The target is a WXG100 family type VII secretion target from Lachnospiraceae.

Target sequence: MSSQTIELHFKEIMSLASRIKELKRKLSSLAGEEMMQIINSIQAGWNSECADILTGKEVKIVSMMLEEAEHLNSLAEEMEDQAKKMYQREIFNARLAFTRNY

Starting nanobody, numbered sequentially along the chain: EVQLQASGGGLVQPGGSLRLSCAASGITVSDYVMSWYRQAPGKQREVVAIILPDGNTYFQDSVEGRFTISRDMAKNTVYLQMNSLKPEDTAVYFCNALRPGSGPALYWGQGTQVTVSS

This is the structural model for those sequences.
Amino acid sequence: MSSQTIELHFKEIMSLASRIKELKRKLSSLAGEEMMQIINSIQAGWNSECADILTGKEVKIVSMMLEEAEHLNSLAEEMEDQAKKMYQREIFNARLAFTRNY
Amino acid sequence: EVQLQASGGGLVQPGGSLRLSCAASGITVSDYVMSWYRQAPGKQREVVAIILPDGNTYFQDSVEGRFTISRDMAKNTVYLQMNSLKPEDTAVYFCNALRPGSGPALYWGQGTQVTVSS
């Protein structure tokens, strides 16, 4: 595998990890900003057993969304770490093979 | 009889740190969704950080990596540790408590002023 091809694969994996981090950011913002704004508005303006049940369910959904956002972040970080390790190993191996042929 | 007492604000230089405290009475902080909001002059109040009863957290993009949120159960207090402060963090900070699920229980604390300037 050529040095140019190794670098291209590394850049592609890092770009994919970056896209996953953007998904994490969007999911976190939806949970912590948009959903929480709705929950706060319901509690401020609607005092009933129905409102209490609804906001309780919505807080559970917010918790699940934040947990999944952290899983996405962990996935992206693992992808970056493995890509860096693979890049260094492949570049070293390519240089070693080149040296042997001279 | 629920009270949330926010404190720890002040004047700091850019790059400095502050720890805000939200001491609660009449509620148990671990049963509530505890949040920090901030409001700069002429701006809408915005969420800064949240800690849910299960321990999951949220941070606004502009503060993630610089701020942390925690609870001290012995003191029934929620903290906002603010590091690497910027002039853009200048605002009045409010703590908020929301009980998920049972009964109306939305409470706001008084604000504490944070000013970041040379």
């Amino acid at each position: 595998m050529s040095s140019q091809t190794i670098e291209l694969h590394f850049k592609e994996i890092m770009s994919l990890a970056s896209r996953i981090k953007e998904l994490k950011r969007k999911l976190s913002s939806l949970a912590g900003e948009e959903m929480m704004q709705i929950i706060n508005s319901i509690q401020a303006g609607w005092n009933s057993e129905c409102a209490d049940i609804l906001t309780g369910k919505e807080v559970k959904i917010v918790s699940m969304m934040l947990e999944e956002a952290e899983h996405l972040n962990s996935l992206a970080e693992e992808m970056e770490d493995q890509a860096k390790k693979m890049y260094q190993r492949e570049i070293f191996n390519a240089r070693l093979a080149f040296t042997r042929n001279y | 009889e629920v009270q949330l007492q926010a404190s720890g604000g002040g004047l700091v230089q850019p790059g400095g740190s502050l720890r805000l405290s939200c001491a609660a009475s009449g509620i148990t902080v671990s049963d509530y969704v505890m949040s920090w909001y901030r409001q700069a002059p002429g701006k809408q109040r915005e969420v800064v950080a949240i800690i849910l009863p299960d321990g999951n957290t949220y941070f606004q993009d502009s503060v993630e990596g610089r701020f942390t949120i925690s609870r001290d159960m012995a003191k029934n207090t929620v903290y906002l540790q603010m590091n690497s402060l910027k002039p853009e963090d200048t605002a009045v900070y409010f703590c908020n408590a929301l009980r998920p699920g049972s009964g109306p229980a939305l409470y706001w604390g008084q604000g504490t002023q944070v000013t970041v300037s040379s």

Every structure and binding effect here is computed, reflecting a prediction model's judgment of the interface rather than a measurement.

## Step 1: Three CDR2 contacts

Mutating the binder's leucine 52 to asparagine, aspartate 54 to tyrosine and tyrosine 58 to aspartate gives a far poorer predicted binder. In the parent sequence, Leu52 rests against target Ser63, Asp54 hydrogen-bonds to that serine, and Tyr58 covers target Ser28, Ser29, Gly32, Glu33 and Leu66. The variant has no reliable placement, but trading a broad ring for a negative charge beside target Glu33 is a plausible cost.

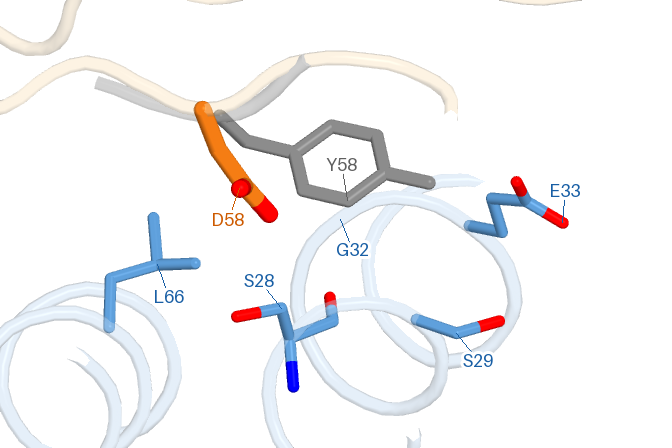
Tyrosine 58 to aspartate on the parent pose, with the old side chain gray, the new orange, and target residues including Glu33 and Leu66 blue. Throughout, dashed lines are the polar contacts of just the one model drawn; some don't hold up in repeat predictions, and the text doesn't count them.

## Step 2: Positions 57, 100 and 103

Threonine 57 to glutamate, proline 100 to threonine and glycine 103 to alanine together come out ahead in the prediction, giving a new parent sequence. In CDR3, Thr100 keeps proline's contact with target Val59 and adds target Thr55, a pair that may suit its small, branched side chain.

Ala103 loses glycine's backbone hydrogen bond to target Asp52. In CDR2, position 57 still only grazes target Leu66, though binder Asn56 now settles against that leucine. The added packing may outweigh the lost bond, but no single mutation can take the credit.

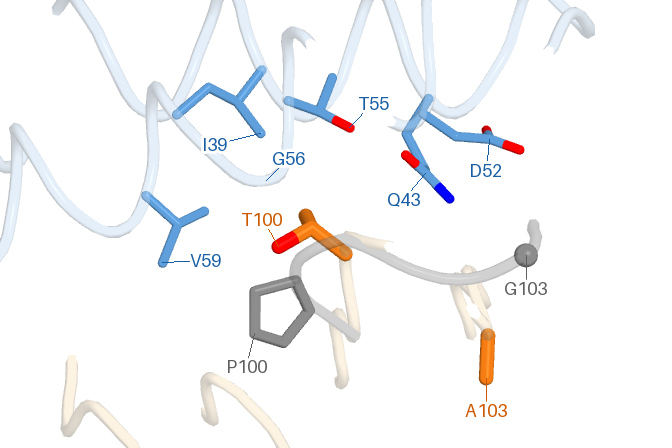
Proline 100 to threonine and glycine 103 to alanine, with target Asp52, Thr55 and Val59.

## Step 3: Hydroxyls and an indole

With aspartate 54 to threonine, asparagine 56 to serine and tyrosine 58 to tryptophan, the nanobody is predicted to bind much worse. Its pose shifts: positions 54 and 56 exchange their hydrogen bonds to target Ser63 for bonds to target Glu70. Trp58 lies against target Arg25, Ser28 and Ser29, leaving Gly32, Glu33 and Leu66. The larger ring may not fit the original site.

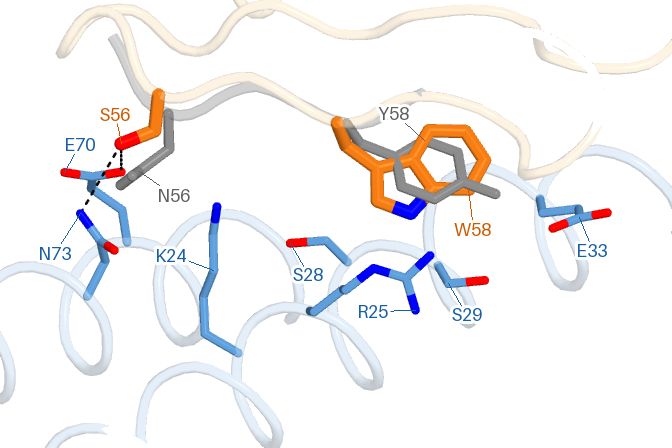
Tyrosine 58 to tryptophan and asparagine 56 to serine near target Arg25 and Glu70, with the parent laid onto the new pose.

## Step 4: Smaller side chains

Isoleucine 50 to threonine, tyrosine 58 to glycine and threonine 100 to glycine are expected to hurt badly. No dependable pose emerges. The parent's Ile50, in CDR2, sits against target Gly32 and Met36, so shrinking it while removing two other contacting side chains probably strips away much of the packing.

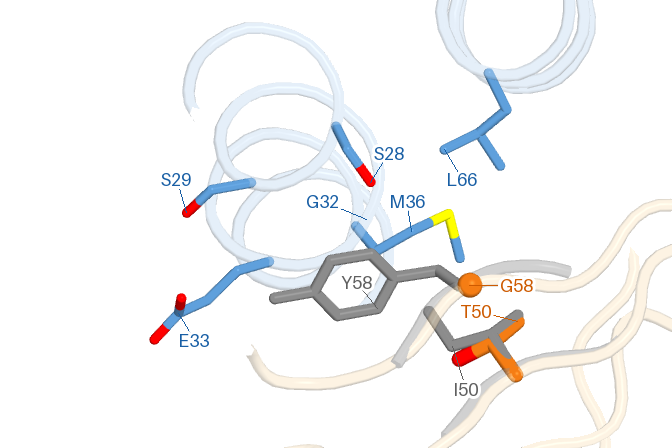
Tyrosine 58 to glycine and isoleucine 50 to threonine on the parent pose, near target Gly32 and Met36.

## Step 5: Along CDR3

Changing asparagine 96 to glutamine, leucine 98 to glycine and threonine 100 to leucine is computed to be strongly unfavorable. The new contacts are uncertain. Glycine cannot replace Leu98's packing against target Gln43, and leucine may be too long where Thr100 meets target Thr55 and Val59.

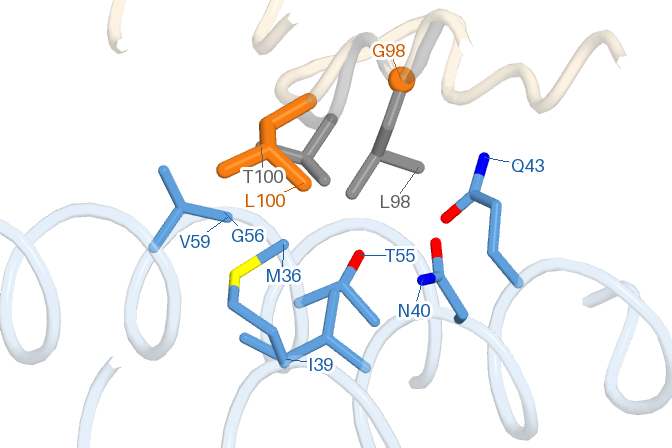
Threonine 100 to leucine and leucine 98 to glycine on the parent pose, near target Gln43 and Val59.

## Step 6: Around the CDR3 tip

Arginine 99 to glutamate, glycine 101 to phenylalanine and proline 104 to serine fall far behind in the prediction. In the parent sequence, Pro104 leans on target Asp52, while Arg99 and Gly101 only brush the target. These light contacts hardly explain why the variant cannot be placed reliably; the loop's shape may change.

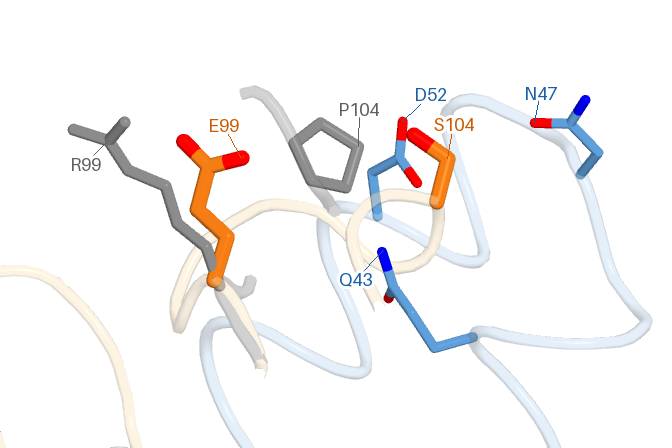
Proline 104 to serine and arginine 99 to glutamate on the parent pose, near target Gln43 and Asp52.

## Step 7: Two rings and an amide

Glutamate 57 to phenylalanine, tyrosine 58 to phenylalanine and asparagine 96 to glutamine make a better predicted binder, which becomes the parent sequence. Where Glu57 hardly reached the target, Phe57 packs against target Glu70, and dropping a negative charge may suit that acidic neighbor. Phe58 retains target Ser28, Gly32, Glu33 and Leu66, suggesting that tyrosine's hydroxyl is dispensable.

Gln96, one carbon longer than asparagine, turns a glancing contact with target Asn40 into a hydrogen bond. Binder Asn56 also moves its packing from target Leu66 to Glu67. Any of these changes could contribute.

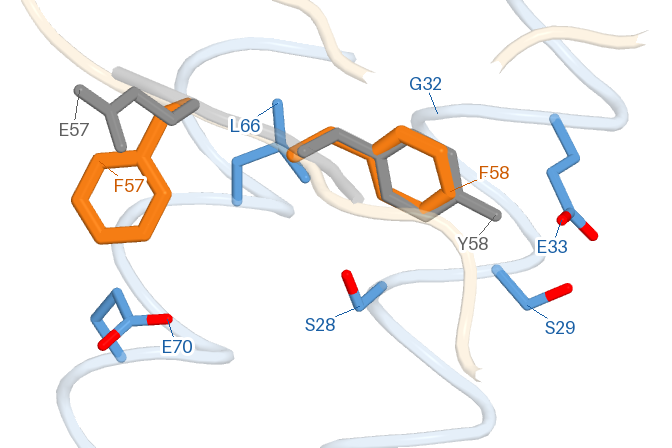
Tyrosine 58 to phenylalanine and glutamate 57 to phenylalanine, with target Gly32, Leu66 and Glu70.

## Step 8: Positions 50, 57 and 101

Predicted binding is much worse after mutating isoleucine 50 to tyrosine, phenylalanine 57 to valine and glycine 101 to lysine. The pose is unresolved, but tyrosine could crowd Ile50's spot against target Gly32 and Met36, and valine may fall short of target Glu70.

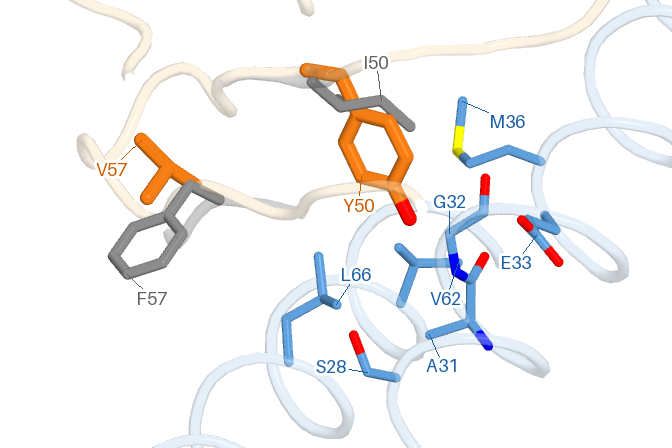
Isoleucine 50 to tyrosine and phenylalanine 57 to valine on the parent pose, near target Gly32, Met36 and Leu66.

## Step 9: Two tyrosines and a methionine

Phenylalanine 58 to tyrosine, threonine 100 to methionine and glycine 101 to tyrosine yield a far poorer predicted binder, without a trustworthy pose. Earlier parent sequences accommodate Tyr58, so suspicion falls on the added CDR3 bulk near target Thr55, Gly56 and Val59.

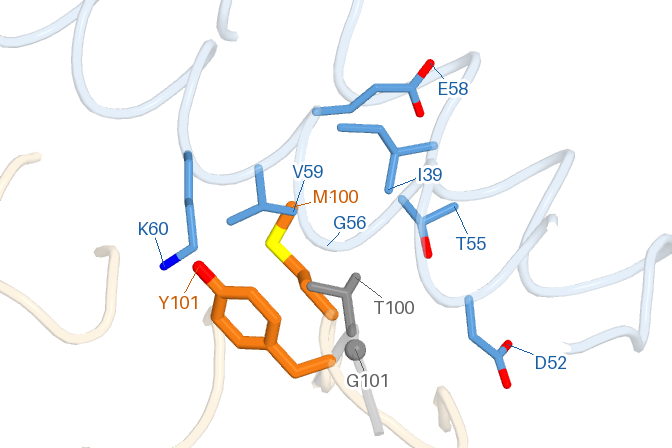
Threonine 100 to methionine and glycine 101 to tyrosine on the parent pose, near target Thr55, Gly56 and Val59.

## Step 10: Positions 54, 58 and 98

Together, aspartate 54 to asparagine, phenylalanine 58 to leucine and leucine 98 to serine are computed to be very unfavorable. No firm placement is found. Asparagine could in principle still bond to target Ser63, but Leu58 lacks the flat ring that meets target Gly32, and Ser98 offers target Gln43 less surface.

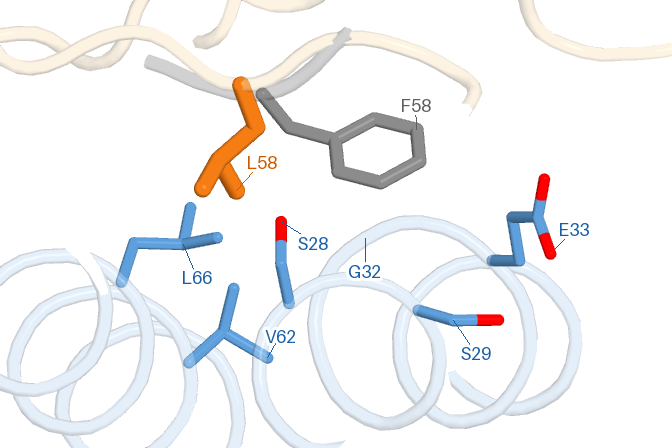
Phenylalanine 58 to leucine on the parent pose, near target Gly32 and Leu66.

## Step 11: Moving a ring within CDR2

The variant with leucine 52 to phenylalanine, phenylalanine 58 to isoleucine and threonine 100 to asparagine is predicted to bind far worse. Its geometry is uncertain. A ring beside target Ser63 probably cannot replace the one over target Gly32, and asparagine lacks threonine's methyl group for packing against target Val59.

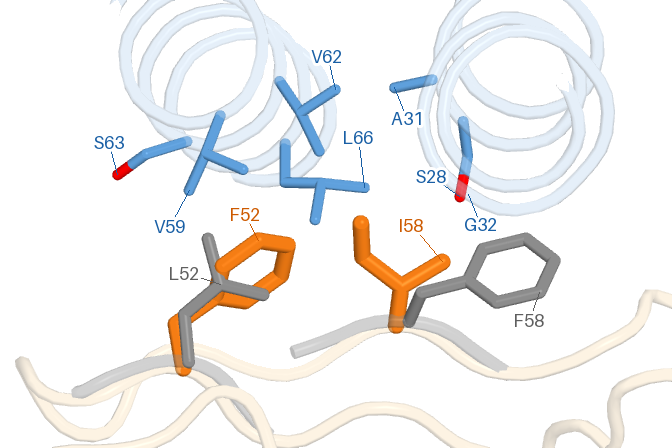
Phenylalanine 58 to isoleucine and leucine 52 to phenylalanine on the parent pose, near target Gly32 and Ser63.

## Step 12: Two asparagines and a tyrosine

Phenylalanine 58 to asparagine, threonine 100 to asparagine and proline 104 to tyrosine are expected to hurt greatly. The model settles on no clear pose. Polar amides may be poor partners for target Leu66 and Val59, and losing proline could loosen the loop beside target Asp52.

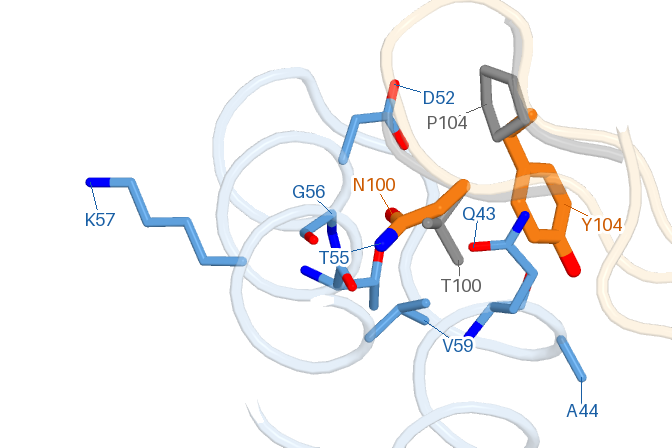
Threonine 100 to asparagine and proline 104 to tyrosine on the parent pose, near target Asp52 and Val59.

## Step 13: Positions 56, 58 and 99

Mutating asparagine 56 to tyrosine, phenylalanine 58 to isoleucine and arginine 99 to serine leaves the design far behind in the prediction. The parent's Asn56 hydrogen-bonds to both the backbone and side chain of target Ser63. Although the new contacts are unknown, tyrosine is unlikely to reproduce that close fit, and the ring at 58 is gone too.

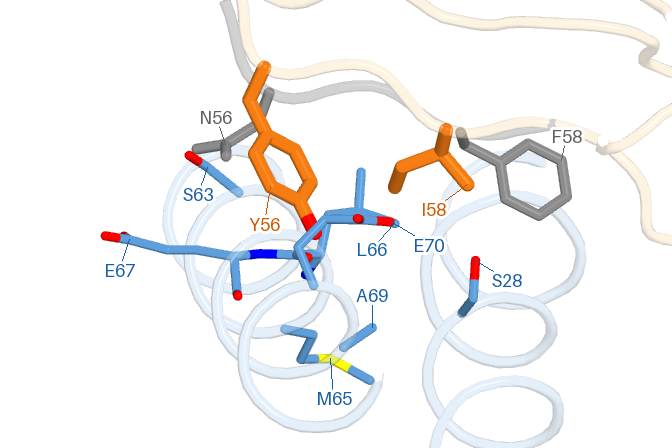
Phenylalanine 58 to isoleucine and asparagine 56 to tyrosine on the parent pose, near target Ser63, Leu66 and Glu67.

## Step 14: Three CDR3 neighbors

Arginine 99 to leucine, threonine 100 to arginine and glycine 101 to valine produce a much poorer predicted binder that cannot be positioned reliably. Arg99 bonds to target Gln43 through its backbone, which leucine could also do. Crowding from Arg100 and Val101 near target Thr55 seems a likelier cause.

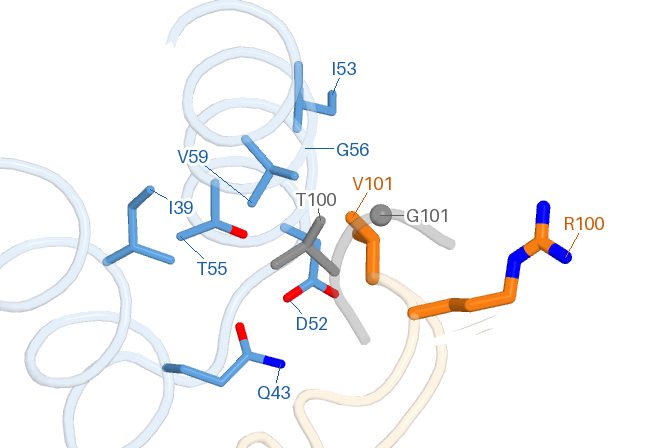
Threonine 100 to arginine and glycine 101 to valine on the parent pose, near target Asp52 and Thr55.

## Step 15: CDR1 and CDR3

Combining valine 33 to threonine, arginine 99 to glutamine and threonine 100 to leucine is computed to be highly unfavorable. The pose is again in doubt. Val33, in CDR1, only skims target Met36 and Val59 in the parent sequence. Leucine may overfill Thr100's place, as suspected in step 5, though neither step isolates it.

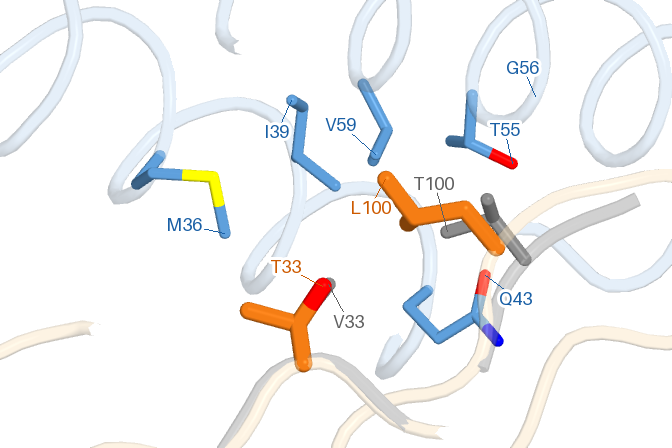
Threonine 100 to leucine and valine 33 to threonine on the parent pose, near target Met36 and Val59.

## Step 16: More polar side chains

After phenylalanine 58 to asparagine, leucine 98 to lysine and alanine 105 to threonine, the nanobody is predicted to bind much worse. No convincing complex results. Ala105 scarcely meets the target, so the cost more plausibly comes from replacing nonpolar Phe58 and Leu98, which rest against target Leu66 and Gln43 respectively.

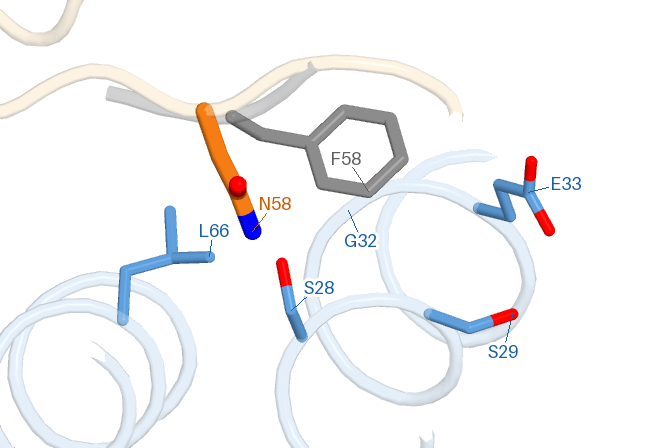
Phenylalanine 58 to asparagine on the parent pose, near target Gly32 and Leu66.

## Step 17: Lysine, leucine and alanine

Isoleucine 50 to lysine, phenylalanine 57 to leucine and glycine 101 to alanine come out far behind in the prediction, with no dependable placement. Lysine would bring a charge against target Gly32 and Met36, where nonpolar isoleucine sits, and leucine may cover target Glu70 less well than a ring.

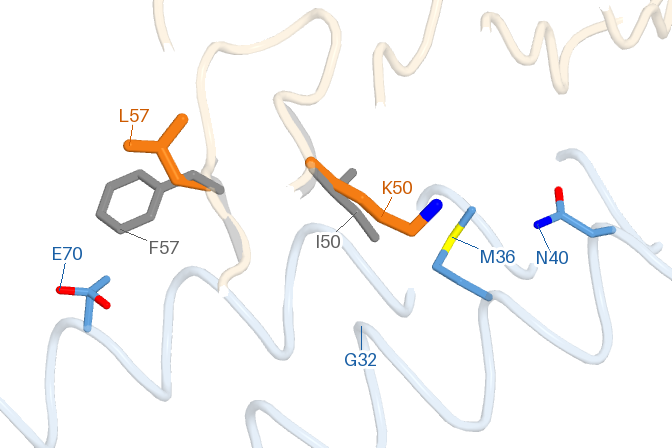
Isoleucine 50 to lysine and phenylalanine 57 to leucine on the parent pose, near target Met36 and Glu70.

## What this target wants

The best design comes from step 7 and is predicted to bind far better than the start. It carries threonine 57 to phenylalanine, tyrosine 58 to phenylalanine, asparagine 96 to glutamine, proline 100 to threonine and glycine 103 to alanine.

Final sequence: EVQLQASGGGLVQPGGSLRLSCAASGITVSDYVMSWYRQAPGKQREVVAIILPDGNFFFQDSVEGRFTISRDMAKNTVYLQMNSLKPEDTAVYFCQALRTGSAPALYWGQGTQVTVSS

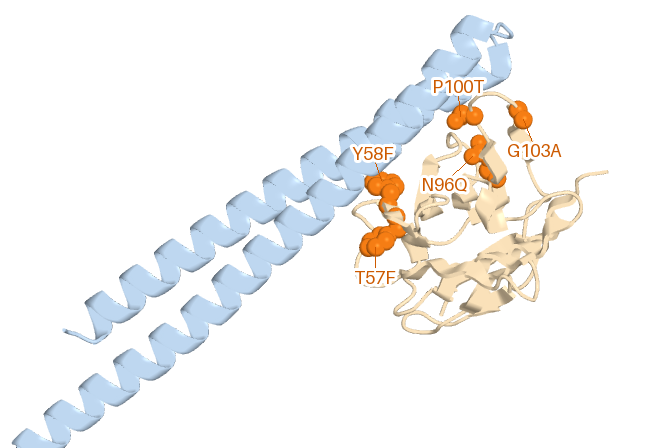
The final complex, with the target pale blue, the binder pale orange and side chains that differ from the start as orange spheres.

In CDR2, the predictions favor nonpolar packing on the target's helices: Ile50 against target Gly32 and Met36, Phe57 against target Glu70, and a single aromatic ring at 58 spanning target Ser28, Gly32, Glu33 and Leu66. Short hydrogen-bonding side chains at 54 and 56 join Leu52 around target Ser63.

In CDR3, they favor Gln96 reaching target Asn40, Leu98 against target Gln43, compact Thr100 against target Thr55 and Val59, and Pro104 beside target Asp52. The unmutated framework contributes too: Tyr37 hydrogen-bonds to target Asn40, Val47 meets target Glu33, and Asp61 and Glu64 form salt bridges with target Arg25 and Lys24.

Because mutations always come in groups, these preferences are inferences. With that caution, the predictions argue against removing the ring at binder position 58 or enlarging it to tryptophan, replacing Ile50, Leu98 or Gly101, and putting glycine, asparagine or a long side chain at 100.